Antibody Fv designs against a single-stranded DNA-binding protein

The binder covered a mostly β-strand surface, mixing charged, polar and hydrophobic side chains, on the single-stranded DNA-binding protein of an Actinomycetes bacterium. All structures and binding outcomes here were computed, not measured.

Target sequence: MNGLNQFVLLGNLSRDPEIKYTNEGLAITDLRIAVNKRWRDKDGNENENVDFFNVTAWNRLAENCAGKLKKGDRVIISGRLNHRSFDTKDGKKINIMNIVADVVAPSLEFSLPDLSSENNALSESADSEVRLD

Starting Fv: VH: EVQLVESGGGLVQPGGSLRLSCAASGFTFNLYDMHWVRQAPGKGLEWVAAIRIIDGLTYYADSVKGRFTISADTSKNTAYLQMNSLRAEDTAVYYCSRSESWTVLDVWGQGTLVTVSS VL: DIQMTQSPSSLSASVGDRVTITCRASQDISSYLAWYQQKPGKAPKLLIYSASSLESGVPSRFSGSRSGTDFTLTISSLQPEDFATYYCQQDLYIPFTFGQGTKVEIK

Backbone model:
């Protein structure tokens, strides 16, 4: 019986990915993804929040991401949550949850020329703050 | 101000255990990686271990793998190095340092001395 | 593990001299190399990252360069405060190995 473990993010890289290689020779890179959201509160004020996610890429995907992506690039990531637990020697149990990328794709949402008009409120409400930099 | 302060060094017998602490302040702890680097008396620098704070991913030098455990407590902004089965060659000043994306050790603590001797 | 071989092991130079320290990687590490300065009794201090990028607050007399697997730290005009030991570190392959160090002494 198969379960489902899928995690999907759309956002902007908050830093350049850097490639590293483990002791076993596996490529690894971190993708730090900024996910913006905006809302209007009861008083009509515009609010915004940015969540940061760290996504691990491995092997050829890691090398491709580090070689082709830069800070500010907008990407969609499909991956999975990886749960690990282990006991420390002093008897504590540690649980770790990390996101592992299966697919990383550039987003054409804001391709050049700009797909949105200068009067489009949806363009301003999109998760474009990191990209404008 | 960004600061790292190590503690927990001391004299321990071979085969013993010791836990080092690295208290961090002045920056958002969980956005960084923490490293331990050691320097034996009169010798050069040796990288020991690192932890990515946000998700706990760890790596170790072969010389300490299986004996040392790096960990972190984000509620205390503190990284730890648990050292077990200590040997004379583990005698060193132990520095903690931080990085962003596993690279560039831009801030270092003052170091704490560990002496493994009978 | 990647071996980082520094040369020379030590050198003596006068204030105002141009000083060159080299570091050779045992295999290709691209530009994933940093240089650190350590004064006696002190923690190391980052000088150069990514082979040639100068860390904020480091004097412009320090520079780094790469040719293949050979990396060079240059001090264009040695100052009295530059008396220290210098270490290279590769940060591409775990474990992130250091060179053995170069001690710079002022005559």
């Amino acid at each position: 019986m198969n379960g489902l473990n899928q995690f999907v993010l759309l956002g902007n890289l908050s830093r350049d990915p850097e490639i590293k290689y483990t002791n076993e020779g596996l490529a690894i890179t971190d993708l730090r993804i900024a996910v913006n959201k905006r809302w209007r509160d009861k008083d009509g004020n515009e609010n915004e929040n940015v969540d940061f996610f760290n996504v691990t890429a491995w092997n050829r995907l890691a090398e491709n991401c580090a070689g082709k992506l830069k800070k500010g690039d907008r990407v969609i990531i499909s991956g999975r949550l990886n749960h690990r637990s282990f006991d420390t020697k002093d008897g504590k149990k540690i649980n770790i949850m990390n996101i592992v990328a299966d697919v990383v794709a550039p987003s054409l949402e804001f391709s050049l020329p700009d797909l949105s008009s200068e009067n489009n409120a949806l363009s301003e409400s999109a998760d474009s703050e990191v990209r404008l930099d | 101000e960004v600061q790292l302060v190590e503690s927990g060094g001391g004299l321990v017998q071979p085969g013993g255990s010791l836990r080092l602490s690295c208290a961090a302040s002045g920056f958002t702890f969980n956005l960084y990686d923490m490293h331990w680097v050691r320097q034996a008396p009169g010798k050069g620098l040796e990288w020991v271990a690192a932890i990515r704070i946000i998700d706990g991913l760890t790596y170790y030098a072969d010389s300490v793998k299986g004996r040392f455990t790096i960990s972190a407590d984000t509620s205390k902004n503190t990284a730890y190095l648990q050292m077990n089965s200590l040997r004379a060659e583990d005698t060193a000043v132990y520095y903690c340092s931080r990085s962003e994306s596993w690279t560039v050790l831009d801030v270092w603590g003052q170091g704490t001395l560990v002496t493994v001797s009978s | 593990d990647i071996q980082m071989t520094q040369s020379p092991s030590s050198l003596s130079a006068s204030v105002g001299d141009r000083v060159t320290i080299t570091c050779r990687a045992s295999q290709d590490i691209s530009s994933y190399l940093a240089w650190y300065q350590q004064k006696p009794g002190k923690a190391p201090k980052l000088l150069i990252y990514s082979a040639s990028s100068l860390e904020s607050g480091v004097p412009s007399r320090f520079s780094g360069s790469r040719s293949g697997t050979d990396f060079t730290l240059t001090i264009s005009s040695l100052q009295p405060e530059d008396f220290a030991t210098y270490y290279c570190q590769q940060d591409l392959y775990i474990p992130f190995t250091f060179g053995q160090g170069t001690k710079v002494e002022i005559k």

Numbering is sequential along each chain rather than by an antibody scheme, and binder residues are labelled heavy or light. At the start, the light chain lay along target E18 to T22, while the heavy chain reached target R15, K20, T22, D30, T56 and N98. This design was the first lead.

1. Heavy S101Y replaced a CDR-H3 serine that hydrogen-bonded to target R15. The variant's engagement with the target likely faded, and the starting design remained the current lead. No reliable pose emerged, but a tyrosine ring may have been too large for this polar spot.

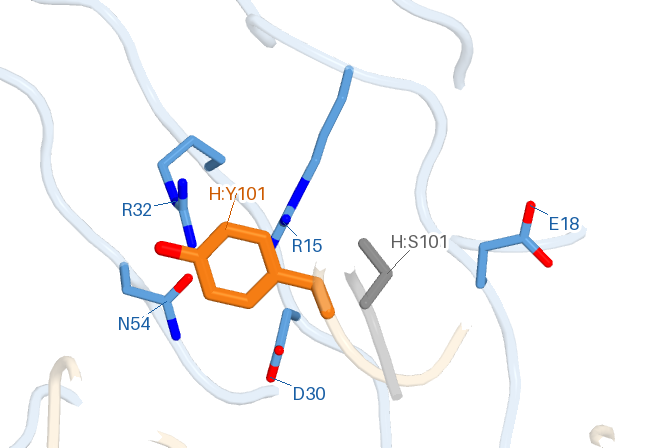
Heavy S101Y laid onto the earlier pose near target R15, E18 and D30, with the old side chain gray, the new one orange and target residues blue. These views use one predicted model apiece and draw its polar contacts as dashes; the discussion ignores those that don't recur across predictions.

2. Heavy Y59R replaced a CDR-H2 tyrosine that rested against target T22. Predicted binding went down, and the tyrosine stayed. The complex could not be modelled with confidence; a flexible, charged arginine was plausibly a poor substitute for the flat ring.

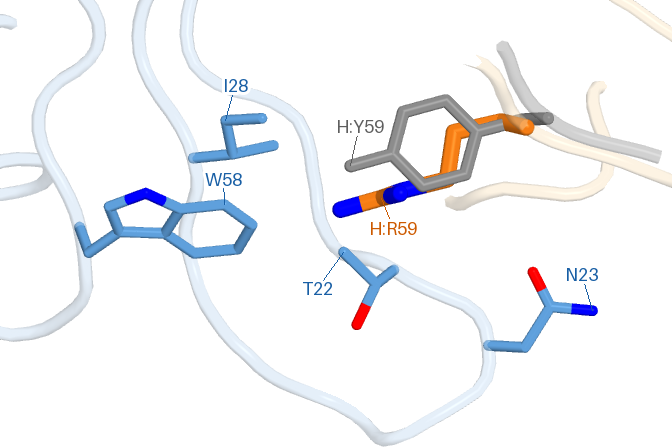
Heavy Y59R near target T22, N23, I28 and W58.

3. Heavy S101W again replaced the serine hydrogen-bonded to target R15. The computed consequence was that binding worsened, so the serine was retained. The variant's placement was uncertain, but losses with both tyrosine and tryptophan suggested little room for a large ring.

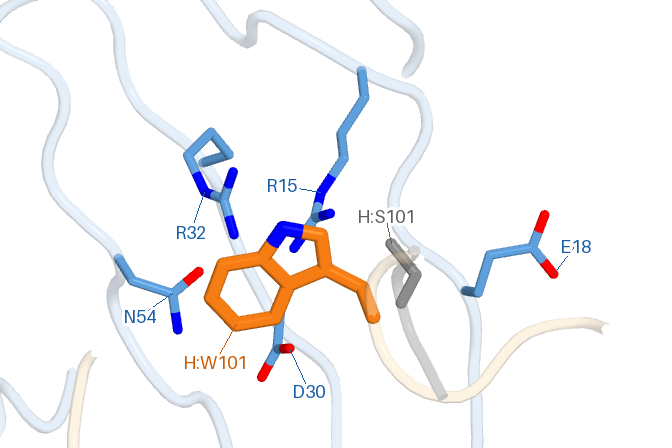
Heavy S101W laid onto the earlier pose near target R15, E18 and D30.

4. Heavy L31M/L57I came with light Y32M. Heavy L31 had grazed target R32, and heavy L57 target I28 and R84, while light Y32 had packed against target E18 and I19 and hydrogen-bonded to the latter's backbone. The set was predicted to leave the Fv binding less tightly and was discarded. No dependable pose resulted. The tyrosine had the most contact to lose, but the three effects could not be separated.

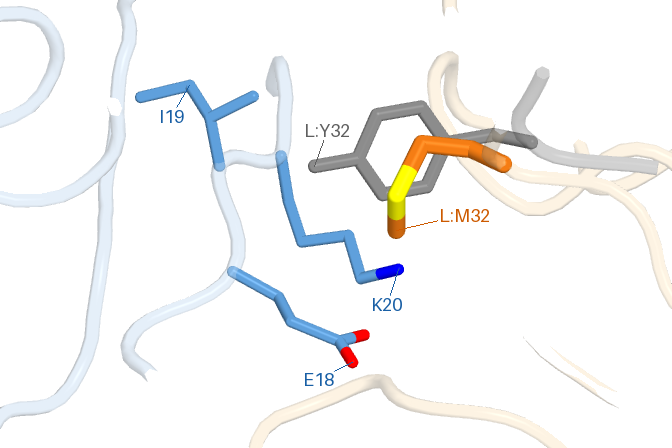
Light Y32M near target E18, I19 and K20.

5. Heavy V104R replaced a CDR-H3 valine that had no lasting contact with the target. The variant was a keeper, predicted to bind better, and became the current lead. The arginine made no lasting contact either. Elsewhere, the heavy L31 backbone gained a hydrogen bond to target R32, and heavy E100 lost its packing and salt bridge with target R15. These contacts did not explain the gain.

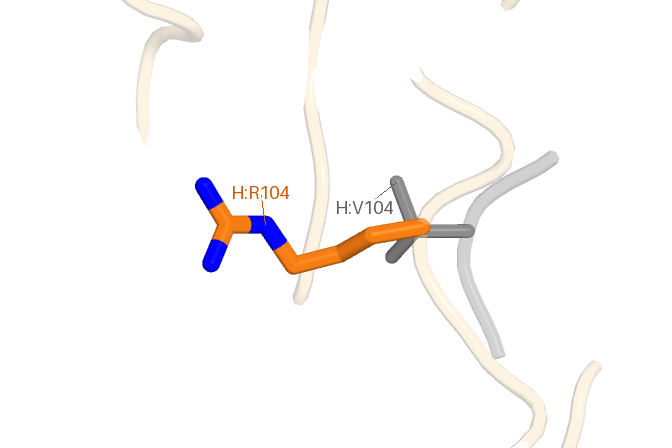
Heavy V104R, with no target residue near enough to be drawn.

6. Heavy L31K replaced a CDR-H1 leucine that now lay against target R32 and F52, with a backbone hydrogen bond to the former. Engagement with the target likely faded, and the leucine stayed. No trustworthy pose was obtained. Lysine may have sacrificed hydrophobic packing while bringing a like charge close to target R32.

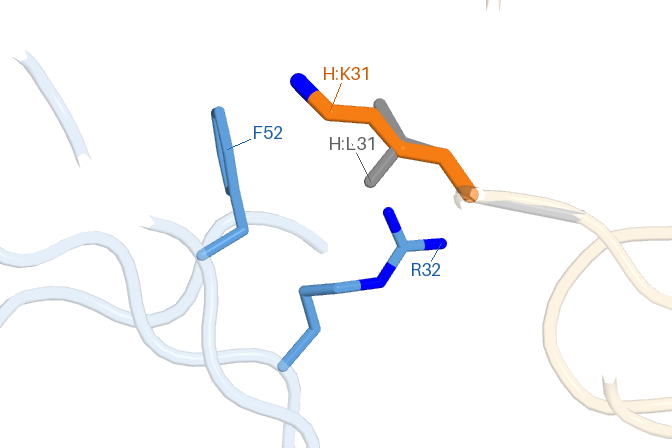
Heavy L31K laid onto the earlier pose near target R32 and F52.

7. Heavy I54Y replaced a CDR-H2 isoleucine that touched target N54. Predicted binding went up, making this the current lead. The tyrosine kept that contact, the backbones of heavy D55 and Y60 gained hydrogen bonds to target R84 and N23 respectively, and heavy E100 recovered its salt bridge with target R15. The benefit may have come from how the whole Fv settled.

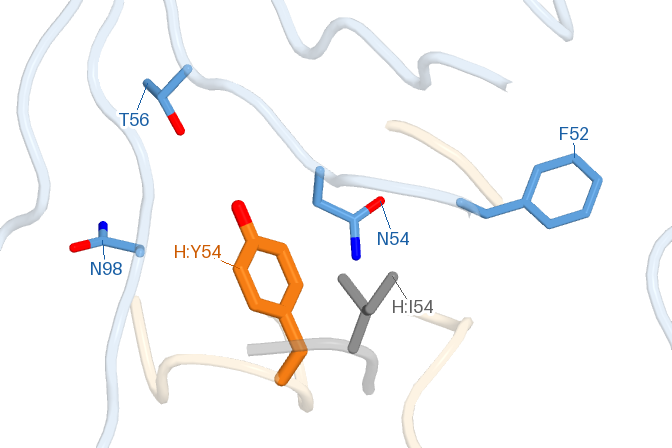
Heavy I54Y near target F52, N54, T56 and N98.

8. Heavy E100D came with light Y32T/I94D. Heavy E100 had formed a salt bridge with target R15, and light Y32 had held target E18 and I19. Light I94 had packed against target Y21 and T22, pairing backbones with the former. The computed consequence was that binding worsened greatly, and none of the replacements was kept. No reliable pose remained to show which mattered. A shorter acid, a missing ring and a charge at a packing site could each have contributed.

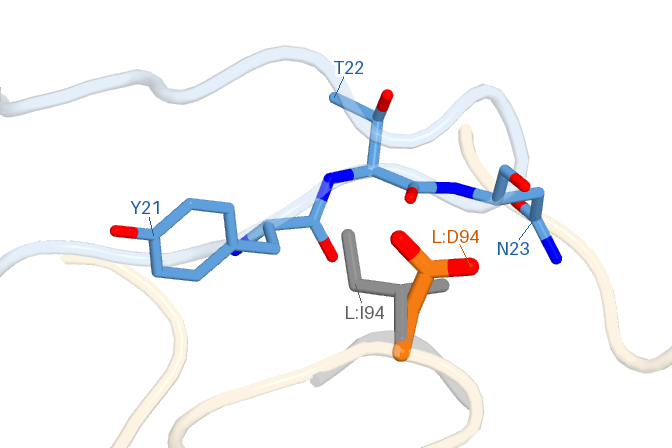
Light I94D laid onto the earlier pose near target Y21, T22 and N23.

9. Heavy N30P/T103S came with light S30R. Heavy T103 had only brushed target E18 and K20, and the other two had no consistent contact. The set was predicted to leave the Fv binding more tightly, and all three entered the current lead. Heavy P30 packed against target F86 and I96, heavy S103 hydrogen-bonded to target K20, and light R30 to target Y21. Heavy L31 and Y54 also reached target I96, with heavy Y54 leaving target N54 and bonding through its backbone to target R84. Light Y32 lost its packing with target E18. Covering the hydrophobic patch plausibly helped, though no single replacement could be credited.

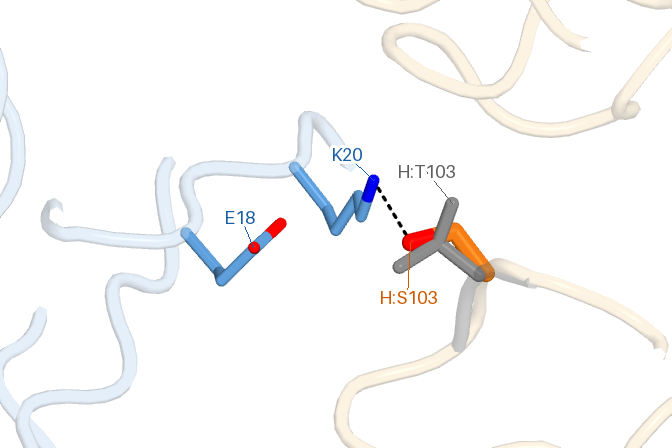
Heavy T103S near target E18 and K20, with the old binder laid onto the new pose.

10. Heavy D55W replaced a CDR-H2 aspartate that by now only skimmed target R84. The variant was a keeper, expected to bind better, and became the current lead. The tryptophan spread across target T56, N82, N98 and V100, probably burying strand surface that the small acid could not cover. Heavy P30 reached target I94, and heavy Y54 and T74 gained hydrogen bonds to target N82 and the target D87 backbone respectively. In exchange, heavy L57 left target W58, heavy S101 lost its bond to target R15, and light R30 its bond to target Y21.

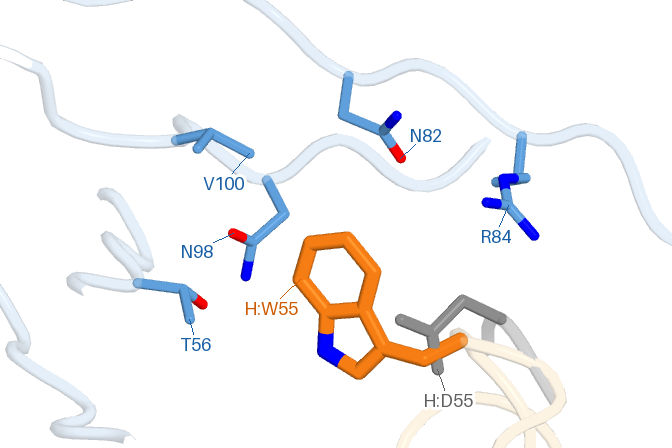
Heavy D55W near target T56, N82, R84, N98 and V100.

11. Heavy Y54F removed the hydroxyl from a tyrosine that hydrogen-bonded to target N82 and N98 and packed against both, along with target R84, F86 and I96. Engagement likely remained steady, and the current lead kept its tyrosine. Phenylalanine lost those hydrogen bonds but preserved the packing and the backbone bond to target R84, and also touched target M97. The ring therefore seemed to matter more than the hydroxyl.

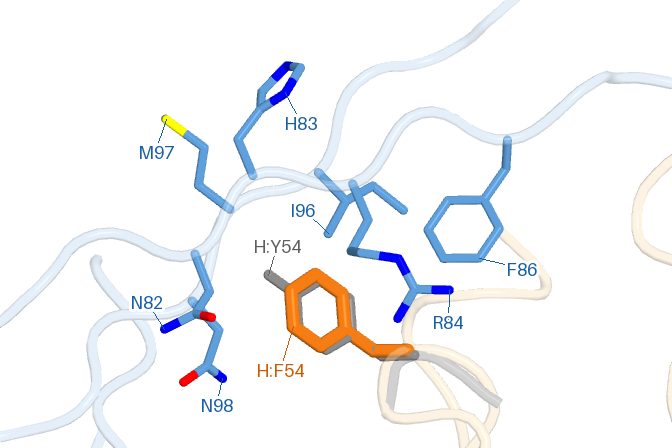
Heavy Y54F near target N82, R84, F86, I96, M97 and N98.

12. Heavy S101T replaced the serine, which now touched and hydrogen-bonded to target D30. Predicted binding stayed about level, and the replacement was not carried forward. Threonine bonded to target E18 instead. A small hydroxyl side chain could apparently switch partners here, whereas large rings had fared worse in the starting design.

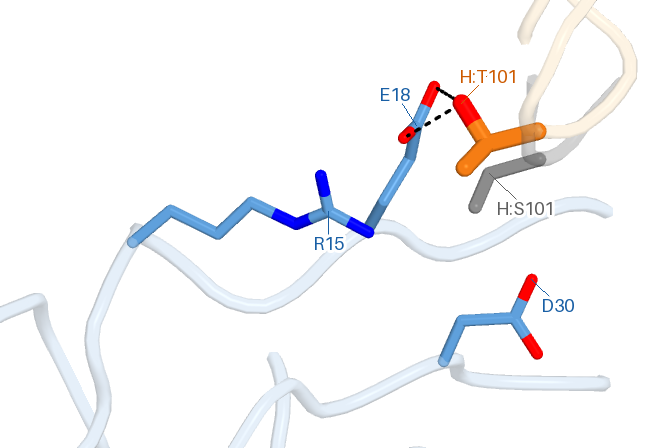
Heavy S101T near target R15, E18 and D30.

13. Light L92F replaced a CDR-L3 leucine that sat against target I19 and Y21 and paired backbones with the latter. The computed consequence was that binding worsened sharply, so the leucine stayed. Phenylalanine kept both contacts with target Y21 but lost target I19. Heavy Y60 also lost its bond to target N23, heavy W102 its packing with target I28, and light Y32 its regained packing with target E18. The larger, rigid ring may have nudged the Fv out of position.

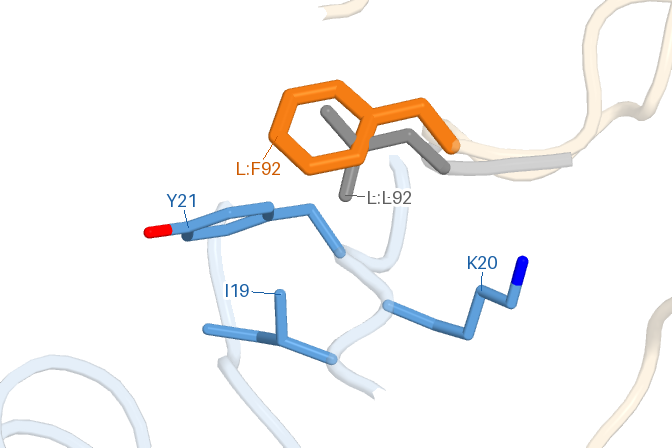
Light L92F near target I19, K20 and Y21.

14. Light Y32F replaced a CDR-L1 tyrosine that hydrogen-bonded to the backbone of target P17 and I19 and lay against target E18 and I19. It was predicted to leave the Fv binding about as tightly, and the current lead was unchanged. Phenylalanine kept the packing without the hydrogen bonds, while heavy S103 gained a bond to target E18. The ring appeared sufficient, perhaps helped by that new bond.

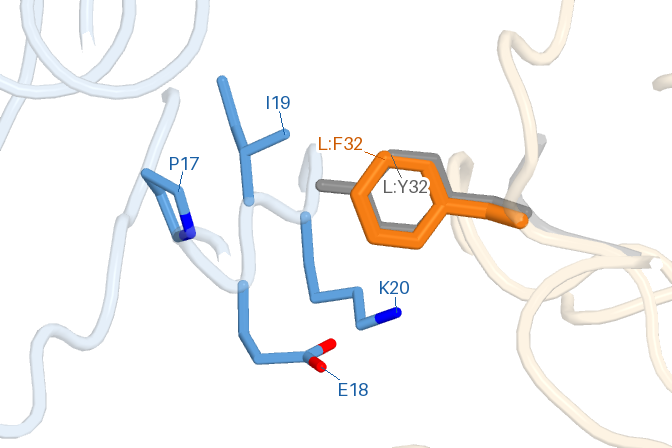
Light Y32F near target P17, E18, I19 and K20.

15. Light F96D replaced a CDR-L3 phenylalanine that leaned on target K20. The variant showed no clear gain or loss in predicted binding and was not adopted. The aspartate formed a salt bridge with target K20, light I94 packed against the same lysine, and heavy Y54 bonded to the target I96 backbone. Heavy S103 lost its bond to target K20, and heavy W55 and W102 lost packing with target T56 and I28 respectively. The gains and losses seemed to cancel.

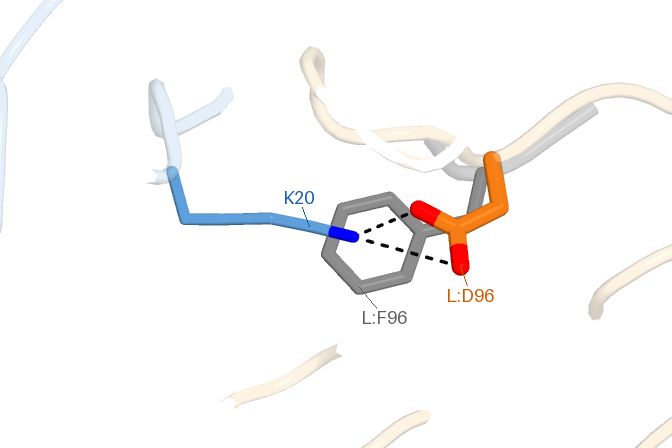
Light F96D near target K20.

The best design came from trial 10. It carried heavy N30P/I54Y/D55W/T103S/V104R and light S30R, had a confidently modelled interface, and was predicted to bind far better than the start.

Final Fv: VH: EVQLVESGGGLVQPGGSLRLSCAASGFTFPLYDMHWVRQAPGKGLEWVAAIRIYWGLTYYADSVKGRFTISADTSKNTAYLQMNSLRAEDTAVYYCSRSESWSRLDVWGQGTLVTVSS VL: DIQMTQSPSSLSASVGDRVTITCRASQDIRSYLAWYQQKPGKAPKLLIYSASSLESGVPSRFSGSRSGTDFTLTISSLQPEDFATYYCQQDLYIPFTFGQGTKVEIK

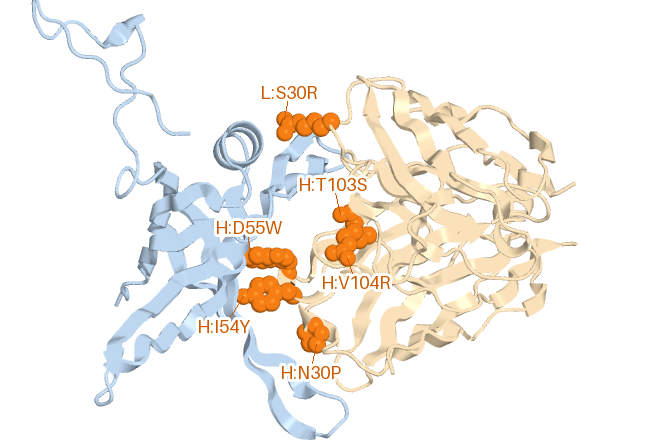
The final complex, with the target pale blue, the binder pale orange and side chains that differ from the start as orange spheres.

The predictions favored a binder that held two regions of this target. On the strands around target N82, F86, I96 and N98, they favored aromatic packing from tyrosine or phenylalanine at heavy 54 and tryptophan at heavy 55, with nonpolar heavy P30 and L31 alongside. Along target E18 to T22, they favored an aromatic ring at light 32 and leucine at light 92, which joined light I94 in backbone pairing with target Y21.

Among the polar contacts, target K20 was held by light D91 and heavy S103 and accepted either a ring or an acid at light 96. Heavy R52 and E100 paired with target D30 and R15 respectively, and heavy 101 suited serine or threonine. Arginine was favored at heavy 104 despite making no steady contact. The predictions argued against large rings at heavy 101, lysine at heavy 31, arginine at heavy 59 and, most strongly among single replacements, phenylalanine at light 92.